Mutating a nanobody against a Ferrimonas DUF3081 protein

The target is a DUF3081 domain-containing protein from Ferrimonas, and its 92 residues may represent one domain. The binder is a 121-residue nanobody (VHH), numbered sequentially along the chain rather than by an antibody scheme.

Target sequence: MSERIDVAPALHAVQLVIENGEVCPQGYKFEGFVADSDNDGYNVSLSHGAVELSIGFHNAYTLKSPNDAATERFLDCINQLLAGKKQGWVSH

Starting nanobody: QVQLVESGGGLVQAGGSLRLSCAASGYTFSTGAMGWFRQAPGKEREGVAAMLWSKDFALYADSVKGRFTISRDKGKNTVYLQMDSLKPEDTATYYCAAGPILFLDGEWDHWGQGTQVTVSS

In silico complex, binder last:
């Protein structure tokens, strides 16, 4: 697989949504994102609008998206979220 | 500098329980993640569990879910691994790690020296 979604930014976004978000019925909500997990395992999901990315062990993933344009906007939203938040871990 | 020190390992019979501790010094965590990894002789190191420091949120490898519980005590700057229903295949050196990202495949910046867990049948 030479071209694919890089899940590392999405995993970081899941963490930011959980760290900063409010609990809701679907998991954690922050900045238009919803993040969830299976609570006793390793599977997480991240959604924004009509796009949902599910990520499991060894970075296996499934993407639900209506079209490529929605996918690109989803990935851009992830990058904007990460750019707007600095890691406290690194800065100290 | 950050130092991580594991304790609580030992010899236990199958079906038994152990509780590992990992005390951090040289830094007080406010964000990021702590994790537990293990390595048996002749095998690759594998992630076991990880949790966020700032939120009570954890991830577990499939092989330990339902049996192991990770927790932390912010006041003691310590993370724990409660291991119940132990099996011989849980025998390994267990390592504590700390890093910015909770996911087991991520980058983990600081590592302890390890504590041995041996589960006899």
């Amino acid at each position: 697989m030479s071209e694919r979604i890089d899940v590392a930014p999405a995993l970081h976004a899941v963490q930011l949504v959980i760290e900063n978000g409010e609990v809701c019925p679907q998991g954690y909500k922050f900045e238009g994102f919803v993040a969830d997990s299976d609570n006793d395992g390793y599977n997480v999901s991240l959604s924004h609008g009509a796009v949902e990315l599910s990520i499991g062990f060894h970075n296996a993933y499934t993407l639900k998206s209506p079209n490529d344009a929605a996918t690109e906007r989803f990935l851009d939203c992830i990058n904007q979220l990460l750019a707007g938040k600095k890691q406290g871990w690194v800065s100290h | 500098q950050v130092q991580l020190v594991e304790s609580g390992g030992g010899l236990v019979q199958a079906g038994g329980s152990l509780r590992l501790s990992c005390a951090a010094s040289g830094y007080t965590f406010s964000t990021g993640a702590m994790g537990w990894f293990r390595q048996a002789p002749g095998k690759e190191r594998e992630g076991v569990a990880a949790m966020l420091w700032s939120k009570d949120f954890a991830l577990y490898a499939d092989s330990v879910k339902g049996r192991f519980t990770i927790s932390r005590d912010k006041g003691k700057n310590t993370v724990y691994l409660q291991m119940d229903s132990l099996k011989p295949e849980d025998t390994a050196t267990y390592y504590c790690a700390a890093g910015p990202i909770l996911f087991l495949d991520g980058e983990w910046d600081h590592w302890g020296q390890g504590t041995q867990v041996t589960v006899s049948s």

The site on the target spans a helical face (L11, H12, V14, Q15, I18, E19), a neighboring stretch from S37 to V44, and the C-terminal tail around W89. All structures and binding effects here are predicted by computation, and none is measured. Each variant is made from and compared with the template, the best design so far.

Variant 1 is L52→E in CDR2, where the leucine rests against target Q15, I18 and E19. It is predicted to bind much more weakly. No reliable binding mode emerges. Glutamate probably gives up nonpolar contact while bringing a negative charge near target E19.

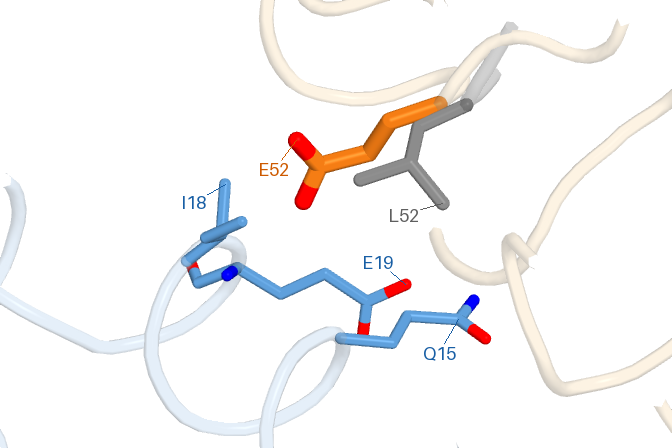
L52→E beside target Q15, I18 and E19, with the old side chain gray, the new one orange and target residues blue. Throughout, dashed lines are the polar contacts of just the one model drawn; the text goes by what most predictions agree on, which may be fewer bonds.

Variant 2 makes A58→L, at a CDR2 alanine that just grazes target G41. It ranks lower. The leucine finds no lasting partner and the nanobody shifts, losing the contacts of its L59 and Y60 with target Y42 and of its F103 with target V14. The added bulk seems to disturb its neighbors for no return.

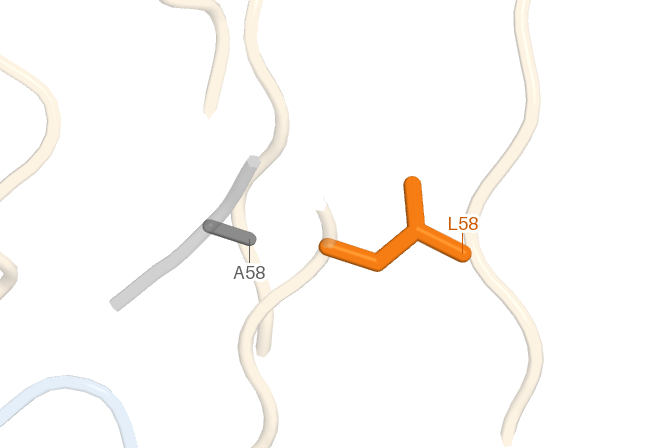
A58→L, with no target residue near enough to be drawn.

Variant 3 tries G99→D in CDR3, where the glycine lightly brushes target W89. By the score it is far inferior, and its placement on the target is uncertain. The loop may need glycine's backbone freedom, or there may be no room for a side chain.

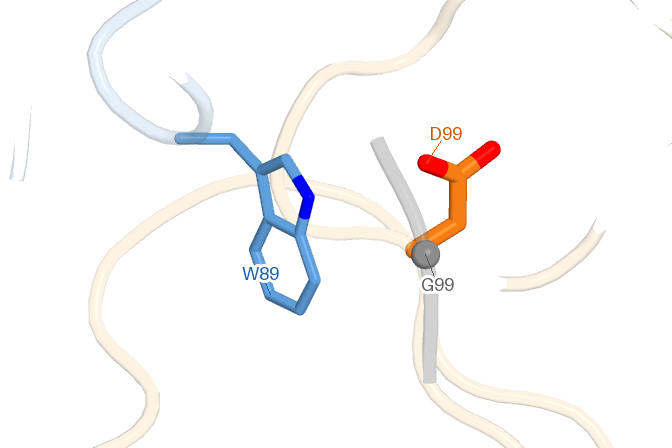
G99→D near target W89, laid onto the template's pose.

Variant 4 combines G99→R, L104→F and D109→Q in CDR3. G99 and D109 skim target W89, while L104 lies against target Y42 and hydrogen-bonds to it through the backbone. The combination ranks much lower and yields no dependable complex. Losing G99 is a plausible cause, given variant 3, but the three effects cannot be separated.

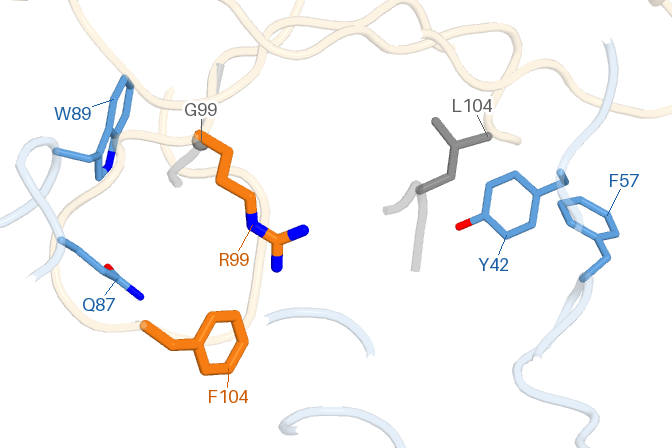
L104→F and G99→R with target Y42, F57, Q87 and W89, laid onto the template's pose.

Variant 5 carries S54→Y, L104→I and D109→L. S54, in CDR2, only grazes target E19, while L104 meets target Y42 and D109 skims target W89. Predicted binding is much weaker. With no trustworthy structure to inspect, contacts cannot show which mutation is responsible.

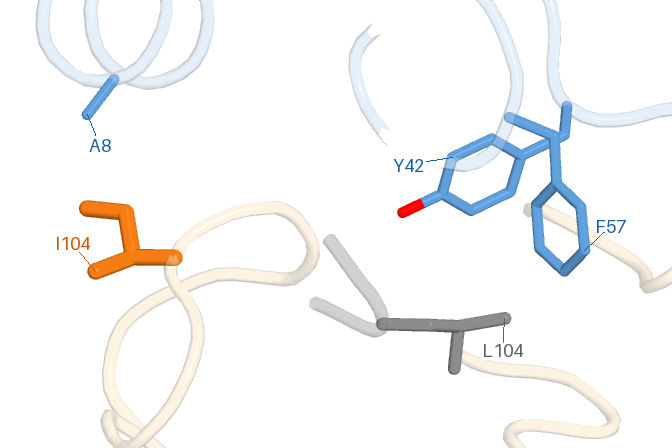
L104→I with target A8, Y42 and F57, laid onto the template's pose.

Variant 6 is S54→T alone, adding a methyl group to the serine that grazes target E19. It is inferior by the score. Threonine touches E19 just as lightly. Nanobody L59 trades target Y42 for G41, and nanobody Y60 loses its backbone hydrogen bonds to both. Branching at 54 may alter the CDR2 turn, though the local contacts do not explain the change.

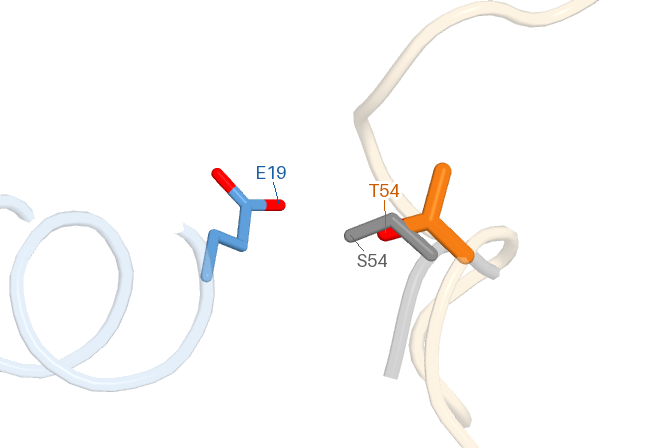
S54→T beside target E19.

Variant 7 introduces G32→R in CDR1, where the glycine makes only faint contact with target Q15, E19 and W89. It is predicted to bind more tightly and becomes the template. R32 forms a salt bridge with target E19, which probably outweighs the nearby positive charge of target K85. The nanobody also shifts: its F57 gains target Y28 and its L59 gains target D40 and G41, while its L52 leaves target I18 and its K55 loses hydrogen bonds to the backbone of target I18 and E19.

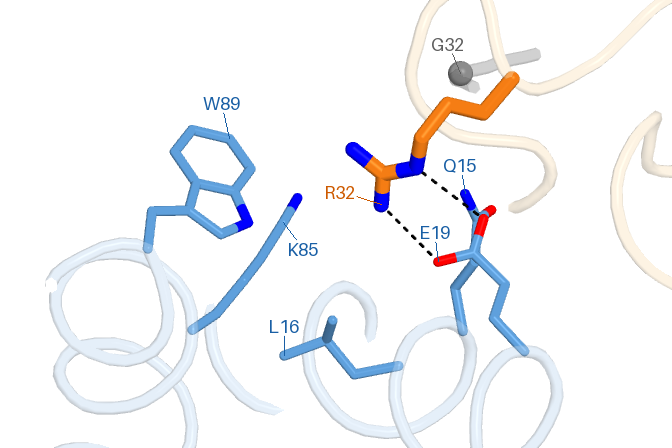
G32→R among target Q15, L16, E19, K85 and W89.

Variant 8 brings together F57→Y, L59→I and F103→Y. In the template, F57 leans on target I18 and Y28, L59 covers target N39 to G41, and F103 nests among target L11, V14, Q15, I18, S37, G41 and V44. The variant ranks far lower. Y57 keeps its partners and adds a hydrogen bond to target S37, and Y103 bonds to the backbone of target Y42 and G56. However, Y103 retains only L11 and V44 of its old partners, I59 retains only G41, and the shifted framework loses its contacts with target N39. The new hydrogen bonds apparently do not repay the lost packing.

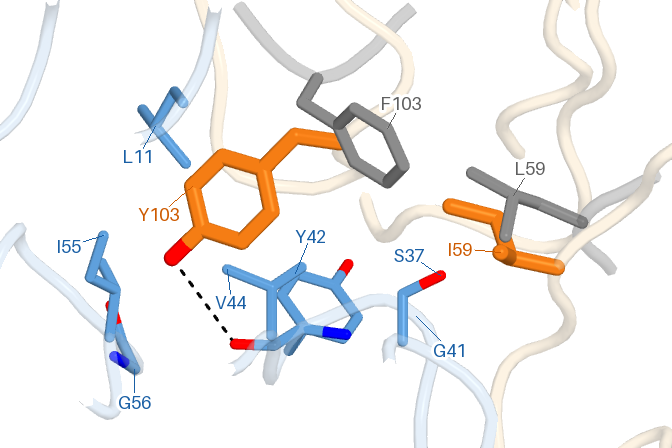
F103→Y and L59→I with target L11, S37, G41, Y42, V44, I55 and G56.

Variant 9 pairs L59→Q with L104→F. L59 spans target N39 to G41, and L104 now sits against target L11 and H12. The pair is far inferior by the score. Q59 contacts only target G41, hydrogen-bonding to its backbone, and F104 moves to target Y42. Nanobody K55 regains a bond to the backbone of target I18, but F103 loses target Q15, I18 and S37. That loosening around F103 may be the main cost, and either mutation could cause it.

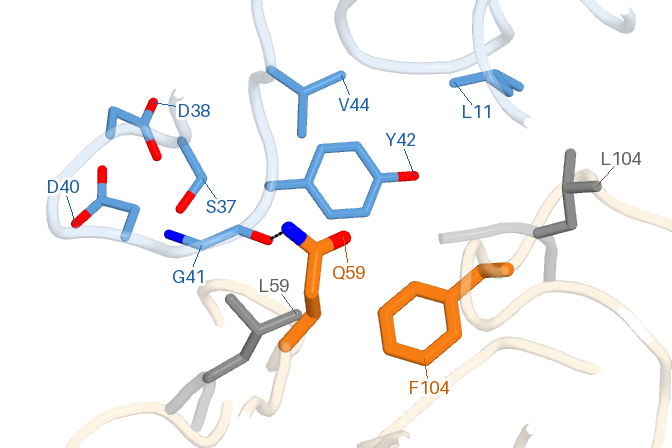
L59→Q and L104→F with target L11, S37, D38, D40, G41, Y42 and V44.

Variant 10 makes K55→N, L59→F and L102→F. K55 hydrogen-bonds to the backbone of target G21, L59 lies along target N39 to G41, and the backbone of L102 bonds to target Q15. It is predicted to bind far more weakly, and no binding mode is convincing. Asparagine may be too short to reach G21, or either new ring may crowd the interface.

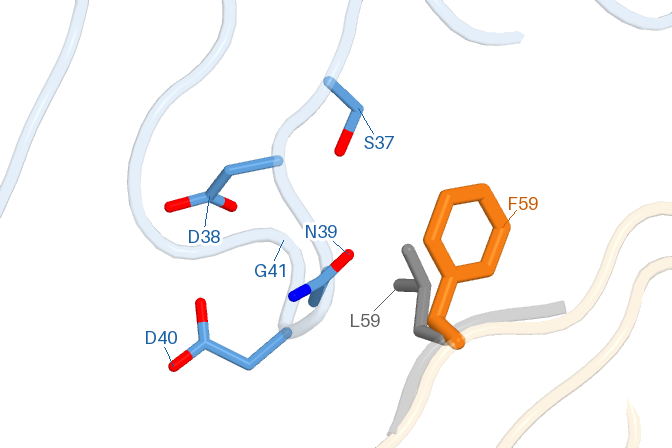
L59→F beside target S37 through G41, laid onto the template's pose.

Variant 11 changes adjacent CDR3 residues, I101→N and L102→M. I101 rests on target H12, and L102 has its backbone bond to target Q15. It ranks higher, and both mutations pass into the template. N101 keeps H12, adds Q15 and hydrogen-bonds to the backbone of target L11. M102 preserves the Q15 bond, and nanobody E107 gains one to target H12. A polar amide plausibly suits this partly polar patch, although neither mutation is tested alone.

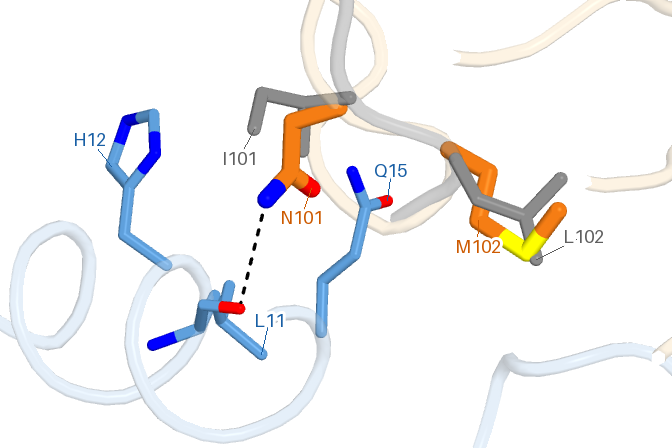
I101→N and L102→M against target L11, H12 and Q15.

Variant 12 is M102→S, at the residue whose backbone bonds to target Q15. It ranks much lower, with no credible placement on the target. Serine has the same backbone, so that bond does not explain the result. A flexible hydrophobic side chain such as leucine or methionine may help hold the loop in shape.

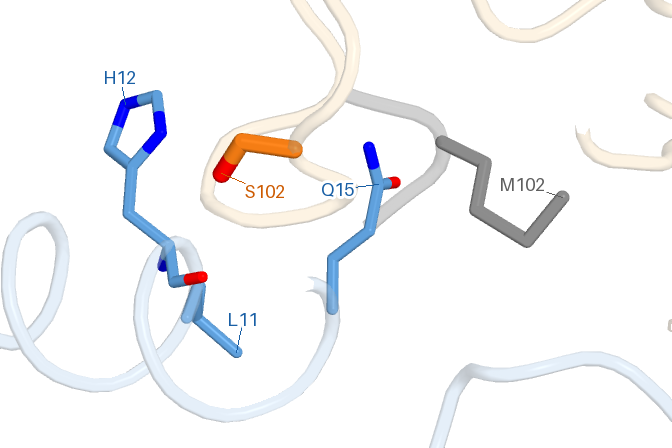
M102→S near target L11, H12 and Q15, laid onto the template's pose.

Variant 13 tests F103→L, replacing the ring lodged between the target's L11-to-I18 helical face and its S37, G41 and V44. Binding is predicted to be far weaker, and the complex is no longer well defined. Leucine is hydrophobic too, but probably lacks the size and flat shape to fill this pocket.

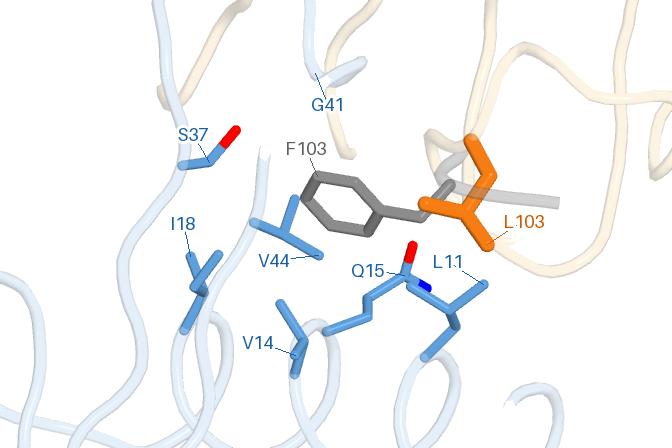
F103→L among target L11, V14, Q15, I18, S37, G41 and V44, laid onto the template's pose.

Variant 14 joins S54→A with L104→D. S54 brushes target E19, and L104 touches target A8, L11 and H12. It ranks about level with the template, which is retained. A54 still brushes E19, D104 keeps only L11, and nanobody N101 loses its bond to the backbone of target L11. Position 104 seems to tolerate a charge, unless the alanine offsets a loss.

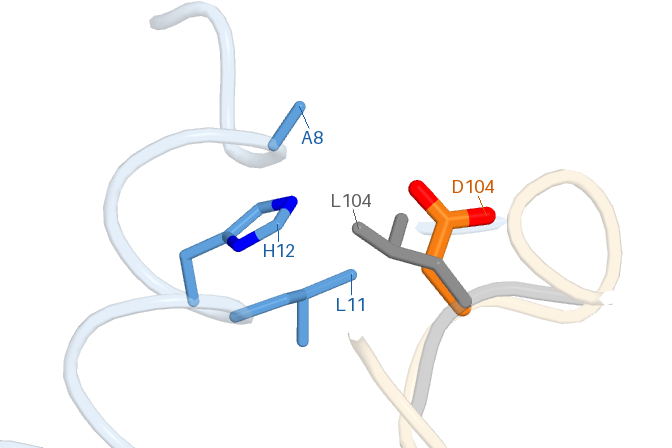
L104→D beside target A8, L11 and H12.

Variant 15 carries R32→H, S54→N and L104→I. R32 has its salt bridge to target E19 and leans on target W89, S54 grazes E19, and L104 meets target A8, L11 and H12. It is superior by the score, so all three enter the template. H32 lies against E19 and hydrogen-bonds to it, N54 has no persistent partner, I104 keeps L11 and H12, and nanobody F103 loses target L11. These contacts do not clearly explain the gain, but they suggest a hydrogen bond can replace the salt bridge. L104→I was also in variant 5, with different companions and a different template.

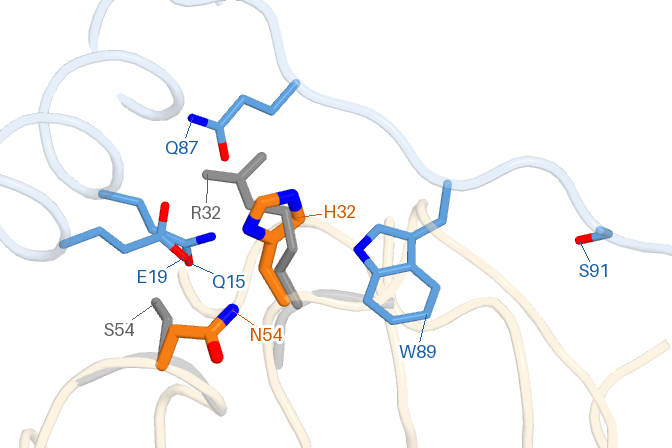
R32→H and S54→N with target Q15, E19, Q87, W89 and S91.

Variant 16 makes S30→G and L52→F. S30, in CDR1, has no stable contact, while L52 sits against target Q15 and E19. It is predicted to bind more weakly. G30 skims target W89 and V90, F52 additionally reaches target I18, and nanobody K55 bonds to that residue's backbone. Nanobody N101, however, loses its bond to target L11. The larger ring may nudge CDR3, or glycine may loosen CDR1.

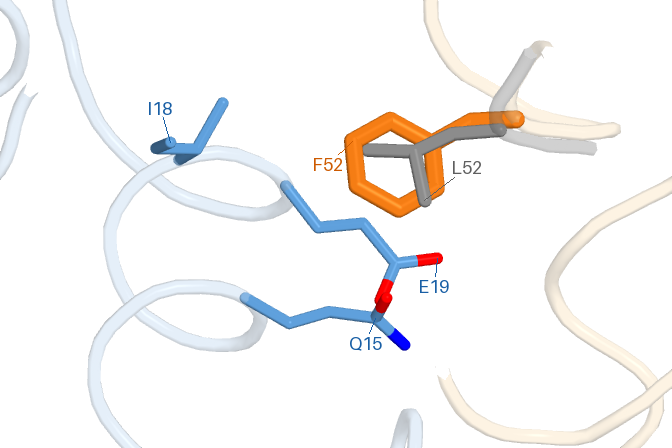
L52→F against target Q15, I18 and E19.

Variant 17 combines S30→Y, F57→S and L59→I. S30 has no regular partner, F57 lies on target I18 and Y28, and L59 covers target N39 to G41. By the score it is far inferior, and the nanobody cannot be placed reliably. Removing the ring at 57 likely costs hydrophobic contact, but L59→I also appears in variant 8 and may share the blame.

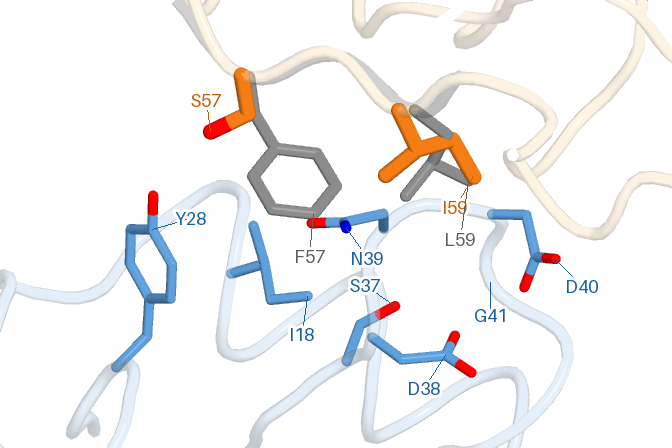
L59→I and F57→S with target I18, Y28 and S37 through G41, laid onto the template's pose.

Variant 18 pairs H32→R with I104→R. H32 hydrogen-bonds to target E19, and I104 touches target L11 and H12. Predicted binding is essentially unchanged, and the template stands. R32 restores the salt bridge, R104 lies against target A8 and L11, and nanobody N101 gains a hydrogen bond to target H12. Either residue at 32 appears able to serve E19, and 104 again seems to accept a charge.

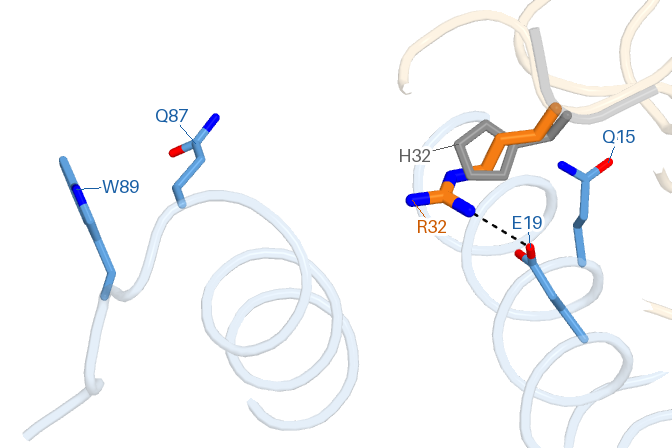
H32→R with target Q15, E19, Q87 and W89.

The best design overall is variant 15, which differs from the start by G32→H, S54→N, I101→N, L102→M and L104→I. It ranks far higher than the starting nanobody, with moderate confidence in its predicted interface.

Final nanobody: QVQLVESGGGLVQAGGSLRLSCAASGYTFSTHAMGWFRQAPGKEREGVAAMLWNKDFALYADSVKGRFTISRDKGKNTVYLQMDSLKPEDTATYYCAAGPNMFIDGEWDHWGQGTQVTVSS

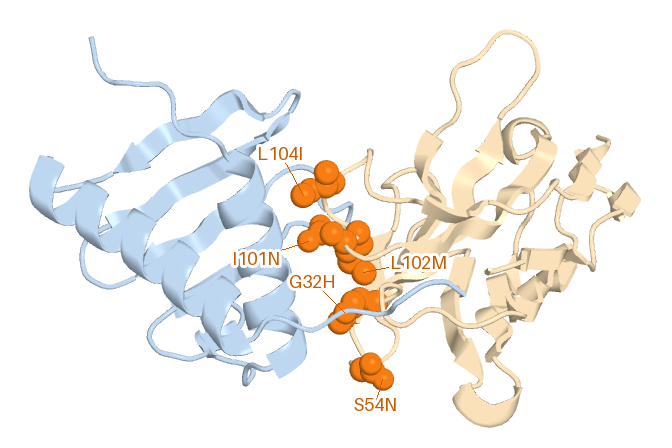
The final complex, with the target pale blue, the nanobody pale orange and side chains that differ from the start as orange spheres.

The predictions favor a nanobody with phenylalanine at 103, filling the pocket formed by target V14, Q15, I18, S37, G41 and V44. Target E19 is best met by a hydrogen-bond donor at 32, either histidine or arginine, and by leucine at 52. Along the target's helix, the favored CDR3 has asparagine at 101 for L11 and H12, and methionine or leucine at 102, where the backbone bonds to Q15. In CDR2, the ring of F57 covers target I18 and Y28, and L59 lies along target N39 to G41 beside the backbone bonds of framework Y60. Every variant that alters 57 or 59 ranks far lower, though always with other mutations present. Position 104 appears more permissive.

The predictions argue against replacing G99, shrinking 102 or 103, putting an acid at 52 near target E19, adding bulk at 58 or using threonine at 54. They also disfavor extra hydrogen bonds that come at the expense of close packing around nanobody F103.